# A nanobody against immunodominant antigen B of Staphylococcus felis

The target is immunodominant antigen B, possibly a single domain of it: MKKVSKIMLASSIVLSVSSTSTILTSQAYAQEFETPYYNYTGYTSYQSNFLLDEYFKNALASGNVNFNGIKVNQMYNHGNTNVKLYDQNFTHVHDKKASSVEFPVQSNTISLTQIKEIYGNDYNYQPPLTQEKREETQGLYGYKIGKGNIVFYVSNGYVQSVTIS

The starting binder is a nanobody (VHH): QVQLVESGGGLVQAGGSLRLSCAASGFTGPLGFSYWYRQAPGKEREWVAAIYQHDGTTEYADSVKGRFTISRDNAKNTVYLQMNSLKPEDTAVYYCYVFFSEQYWGQGTQVTVSA

This is the structural model for those sequences.
């Protein structure tokens, strides 16, 4: 499978700098991007469309997602501090790495249907305890995507929050 | 691999208390959504209590509300069930359950409440 994000990012940078600096910078940048990765900056409660981005899903599968300067991967479980940056809650933070992140999503913006289109139908489902069991509109939808794990908390057909590890 | 190990079960007289612990071991992120279930002899497994990661909200089955308290210690990756004012009807095997990207069950711990 091609690593499309690597190729596109390297091309963009080469066009904006001097030939000598561009070549050296582009090669270092290209090597850094040989493995899919994704960097998100800002509040997730304002914009969460990155969740539907295939490049984000590929980076999650590779264990290479970053939120506001913190790399998130379940293997980073040696930290002893929980940290909130913007509207994201990070667990086991140490040296800009965390084992997990949890964050809100603006209500009525990301539907369960859209999640299933991107992440598929091979999920584990946990119904809500205090609501009628309706797998089409509510509950917890957990996906194992390569090395990454993502759980969508859904109510009334829309994602309310996300946990990644 | 995540493993859930319950402890703290045993024999107790009616009116007594027990504290169950569920320790998560292995390579994992957060405890996600954590639950206690129980299964009495000859009955279906039933939900008892839940604690949700995203806001720390707790919920309880009506049969235990006011007597049981679920809590967690994220630093120790451990979920607790404090059981007070125990009744013979609370006799069961108690199971820890964690939902994240997958479903994880513990092996259970026996709680026996004598009259």
């Amino acid at each position: 499978m091609k690593k499309v994000s690597k190729i596109m990012l390297a091309s963009s940078i080469v066009l904006s700098v001097s030939s000598t600096s561009t070549i050296l910078t582009s090669q270092a940048y290209a090597q850094e991007f040989e493995t899919p990765y994704y960097n998100y900056t800002g509040y997730t409660s304002y914009q969460s469309n990155f969740l539907l981005d295939e490049y984000f899903k590929n980076a999650l599968a590779s264990g290479n997602v970053n939120f506001n300067g913190i790399k998130v991967n379940q293997m980073y479980n040696h930290g002893n501090t929980n940290v909130k940056l913007y509207d994201q809650n990070f667990t086991h933070v140490h040296d800009k790495k965390a084992s997990s992140v949890e964050f809100p999503v603006q209500s009525n913006t990301i539907s369960l249907t859209q999640i299933k289109e991107i992440y598929g139908n091979d999920y584990n489902y946990q119904p809500p305890l205090t609501q009628e069991k309706r797998e089409e509109t509510q509950g917890l939808y957990g996906y194992k995507i390569g090395k990454g794990n993502i759980v969508f908390y859904v109510s009334n057909g829309y994602v309310q929050s996300v946990t990644i590890s | 691999q995540v493993q859930l190990v319950e402890s703290g079960g045993g024999l107790v007289q009616a009116g007594g208390s027990l504290r169950l612990s569920c320790a998560a071991s292995g390579f994992t992120g957060p405890l996600g959504f954590s639950y206690w279930y129980r299964q009495a002899p000859g009955k279906e497994r039933e939900w008892v209590a839940a604690i949700y990661q995203h806001d720390g909200t707790t919920e309880y089955a009506d049969s235990v509300k006011g007597r049981f308290t679920i809590s967690r210690d994220n630093a120790k990756n451990t979920v607790y069930l404090q059981m007070n004012s125990l009744k013979p009807e609370d006799t069961a095997v108690y199971y820890c359950y964690v939902f994240f990207s997958e479903q994880y069950w513990g092996q259970g711990t026996q709680v026996t409440v004598s009259a």

The site consists mostly of β-strands, with an adjoining loop that carries target L129. The binder's CDR3 lies against target N124 to Q126, L140, N149 and V151, while CDR2 reaches target E102, L129 and Y153. Numbering is sequential along each chain, not by an antibody scheme. All structures and binding effects here are computed, not measured. Each variant is compared with its parent, the best design so far.

## CDR3, CDR1 and their surroundings

We begin with T57S/S101V. Binder T57, in CDR2, has no lasting contact with the target, while S101, in CDR3, hydrogen-bonds to target N149 and, through its backbone, to N124. On this prediction, the pair would make binding stronger, and it is carried forward. V101 keeps the backbone bond and trades the other for packing against target G142, Y143, K144 and N149. Valine may fill this patch better than serine, though the two substitutions are not tested separately.

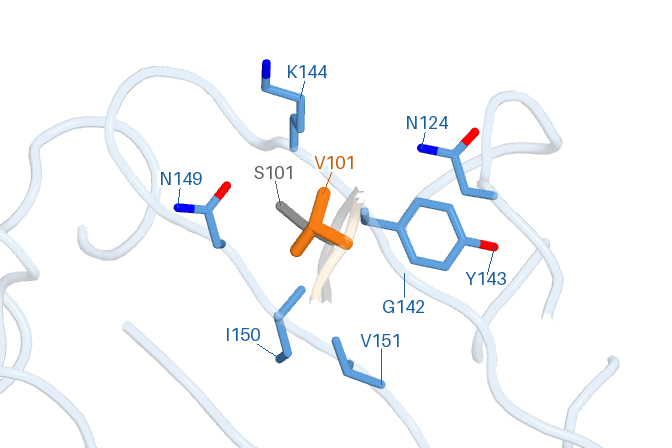
S101V, with the old side chain gray, the new one orange, and target residues, including G142, Y143, K144 and N149, blue. Only one of the repeated predictions is pictured each time, with dashes for its possible hydrogen bonds; the text follows the consensus of the predictions, so the two can differ.

Next comes F33L/Q103R. Binder F33 rests on target L140, and Q103 only grazes target Y125. With both substitutions made, binding is likely to be better, and this becomes the parent. L33 settles against target Q126 and L129, while R103 hydrogen-bonds to the Y125 backbone. The gain could come from leucine's fit, arginine's reach, or both.

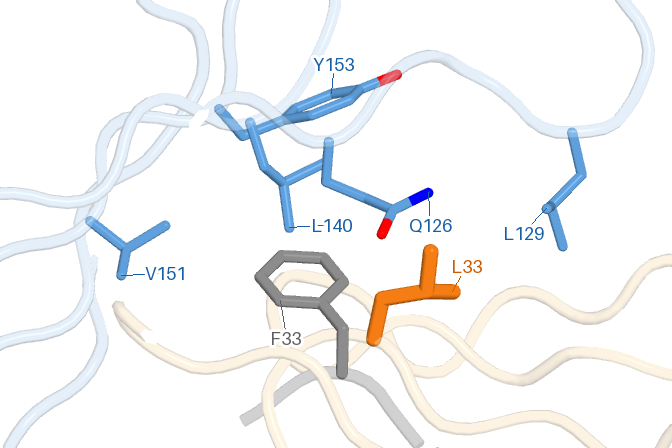
F33L with target Q126, L129, L140, V151 and Y153.

T28S changes a CDR1 threonine that leans on target N77. The variant probably binds about equally well, so the parent stays. S28 still touches target N77, packs against Q74, and makes backbone-mediated hydrogen bonds with Q74 and S99. The contacts do not explain why these additions bring no benefit.

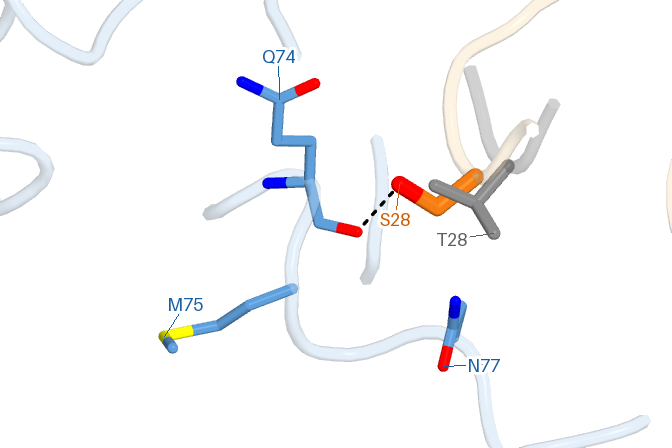
T28S with target Q74, M75 and N77.

E102Y replaces a CDR3 glutamate that forms a salt bridge with target K144. Predicted recognition of the target is about equal to the parent's, and the glutamate is retained. The tyrosine only brushes target N124 and K144, which suggests that the salt bridge contributes little, as is common where water competes for the charges.

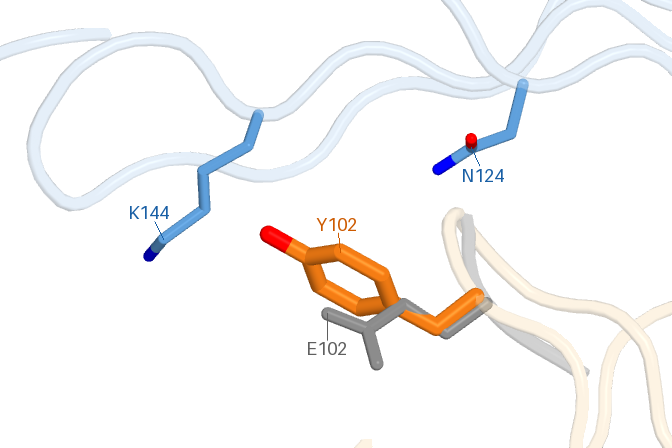
Binder E102Y with target N124 and K144.

## The ring side chains of CDR2 and CDR3

In Y52F/H54A, the binder's original tyrosine lightly touches target P128, L129 and L140, and its histidine lies against target Y153 and S161. When the pair is modelled, the complex is destabilized, and the variant is dropped. F52 holds no persistent contact, and A54 exchanges the histidine's packing for a backbone hydrogen bond to target E102. Either the missing hydroxyl or the missing imidazole could be responsible.

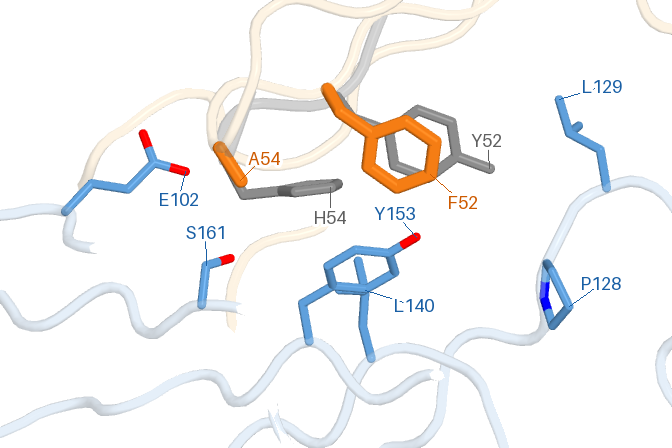
Y52F/H54A with target E102, P128, L129, L140, Y153 and S161.

F99L alters a CDR3 phenylalanine seated among target N124, Y125, Q126 and L140. Here the prediction is much worse binding. The nanobody can no longer be placed reliably on the target, so there are no new contacts to read. Leucine is hydrophobic too, so the size and flat face of the ring probably matter.

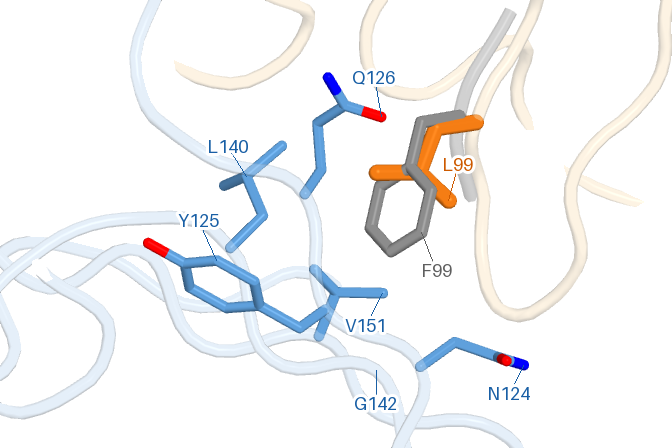
F99L with target N124, Y125, Q126, L140, G142 and V151.

H54P replaces only the binder histidine that meets target Y153 and S161. By this calculation, it would weaken binding. P54 touches target E102 and S161 but loses Y153, while binder E59 picks up target L129. Proline's shorter reach or its constrained backbone may account for the cost.

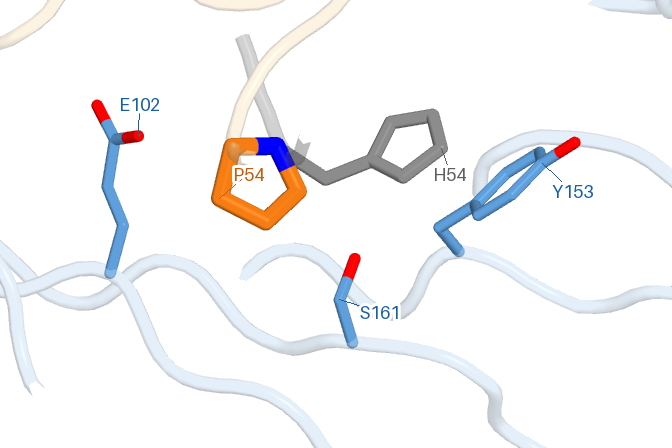
H54P with target E102, Y153 and S161.

H54F exchanges the same histidine, still against target Y153 and S161, for phenylalanine. With this substitution, binding is likely to be better, and the variant becomes the parent. F54 spreads across target N89, E102, F103, P104 and S161, and its backbone hydrogen-bonds to that glutamate. Nearby, binder Y52 gains contact with target Y153, and Q53 bonds to the backbone of target V151. The larger, less polar ring seems to cover these strands more fully and to help seat the rest of CDR2.

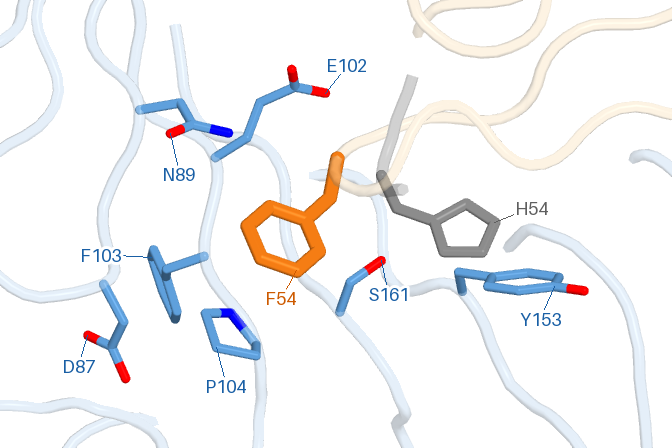
H54F with target residues including N89, E102, F103, P104 and S161.

T28S/F54P changes binder T28, now just skimming target Q74, N77, S99 and S165, along with the ring that spans target N89 and E102 to P104. This variant probably binds far worse. S28 contacts target N77 and S99, P54 reaches only target Y153 and S161, and binder Y52 and Q53 both lose contacts. Since T28S alone is neutral in an earlier parent, where proline at 54 is unfavorable, the proline is the likelier cause.

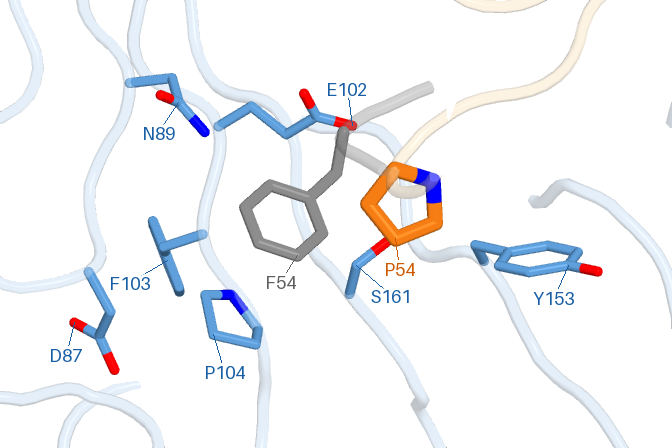
F54P with target residues including N89, E102, F103, P104, Y153 and S161.

A50T/F99P involves binder A50, which touches target L129, and F99, which sits on target N124, Q126 and L140. Computed recognition is far poorer than in the parent, and no dependable bound arrangement emerges. This echoes F99L and fits a need for the ring, although a contribution from A50T cannot be excluded.

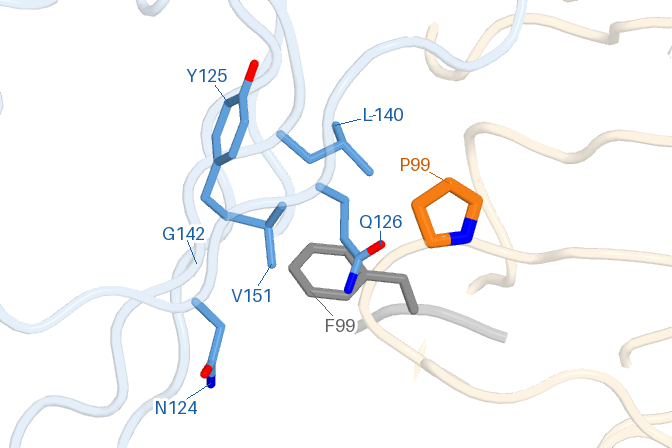
F99P with target N124, Y125, Q126, L140, G142 and V151.

## CDR2 on the strands and CDR3 near target Q126

Q53V/F54A changes two CDR2 neighbors. Q53 lies against target L140 and Y153 and hydrogen-bonds to V151, S161 and T163, while F54 covers the patch around target F103. The modelled complex is strongly destabilized. V53 touches target E102 and T163 without any of those bonds, and A54 hardly reaches the surface. The polar network and the aromatic packing disappear together, so their shares cannot be separated.

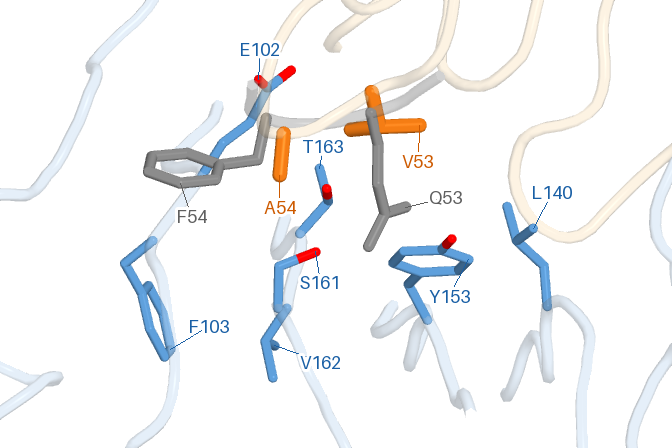
Q53V/F54A with target residues including E102, F103, L140, Y153, S161 and T163.

Q53Y/Y97T replaces that same glutamine and the CDR3 tyrosine that packs against and hydrogen-bonds to target Q126. The upshot is much worse predicted binding. Y53 bonds to target T91 and touches E102 and T163, while T97 has no stable contact. Tyrosine probably cannot reproduce the glutamine's bonding pattern, and threonine looks too short to reach Q126. Either could explain the result.

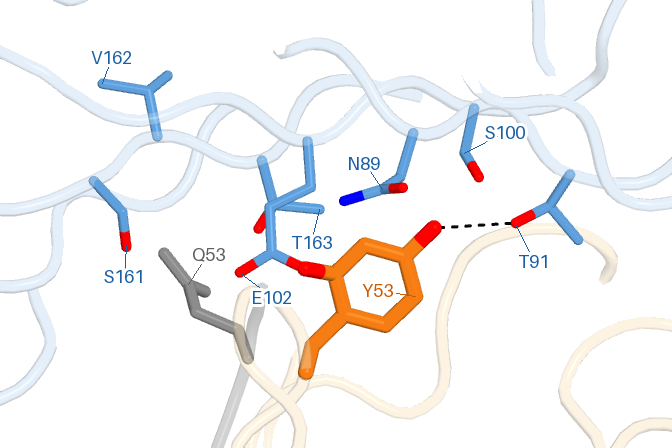
Q53Y with target residues including T91, E102, S161 and T163.

E102D shortens the CDR3 glutamate, which in this parent only grazes target N124. On this prediction, binding would be essentially no different, and the parent stands. Binder D102 hydrogen-bonds to target N124 and forms a salt bridge with K144. Together with E102Y, this suggests that neither making nor breaking that bridge matters much.

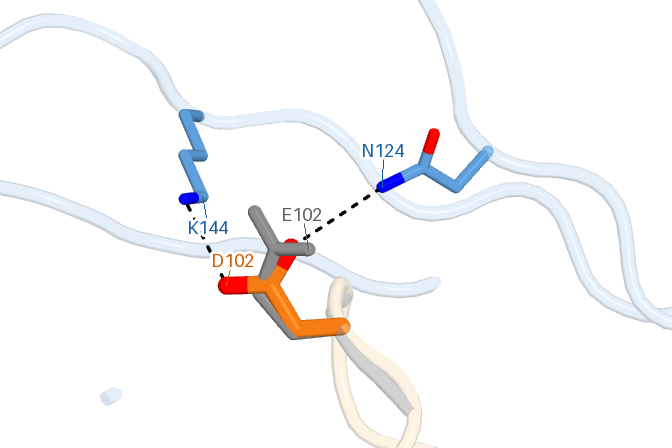
Binder E102D with target N124 and K144.

## The target's L129 loop and neighboring strands

In Y52H/R103P, binder Y52 starts out touching target Y153 and bonded to the L129 backbone, while R103 bonds to target Q126 and the Y125 backbone. If both are changed, binding is likely to be poorer. Neither new residue keeps a lasting contact, and binder Q53 loses its bonds to the target backbone. The lost hydrogen bonds are a plausible cause, but we cannot assign the cost to one position.

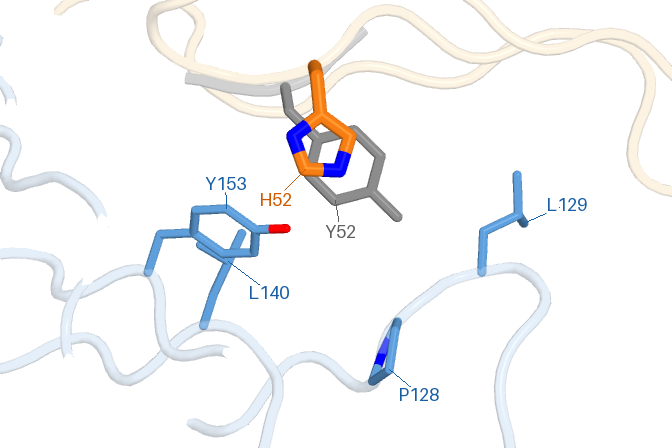
Y52H with target P128, L129, L140 and Y153.

F100I changes the CDR3 ring lying across target N149, V151, T163 and S165. The variant probably binds far worse. I100 makes only glancing contact with target V151, and binder A50, Y52 and Q53 lose contacts too, although T28 gains hydrogen bonds. A β-branched side chain apparently cannot span these strands, and the nanobody may shift as a result.

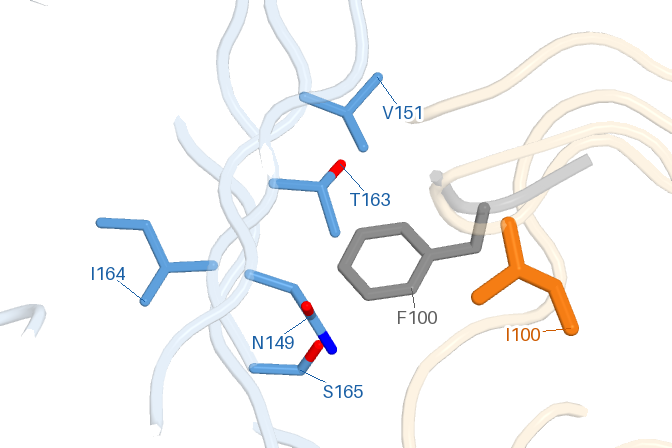
F100I with target N149, V151, T163, I164 and S165.

## The whole interface

The best design is the H54F variant, which carries F33L/H54F/T57S/S101V/Q103R relative to the start. It is predicted to bind far better than the starting nanobody, with a confidently modelled interface.

Its sequence is: QVQLVESGGGLVQAGGSLRLSCAASGFTGPLGLSYWYRQAPGKEREWVAAIYQFDGSTEYADSVKGRFTISRDNAKNTVYLQMNSLKPEDTAVYYCYVFFVERYWGQGTQVTVSA

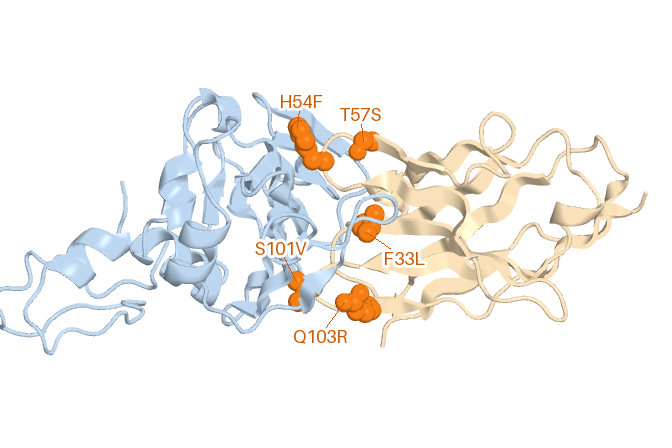
The final complex, with the target pale blue, the binder pale orange, and side chains that differ from the start as orange spheres.

The predictions favor aromatic rings laid against the target's strands: binder F54 near target F103 and P104, F99 between Q126 and L140, and F100 across V151 and T163. They also favor keeping the hydrogen-bonding side chains of binder Y52, Q53, Y97 and R103, with aliphatic residues at 33 and 101, although that evidence comes from paired substitutions. Binder positions 28 and 102 tolerate the single substitutions tried, but extra polar contacts there bring no predicted gain. The changes to avoid are swapping those phenylalanines for smaller aliphatic residues or proline, and stripping away the hydrogen bonds around them.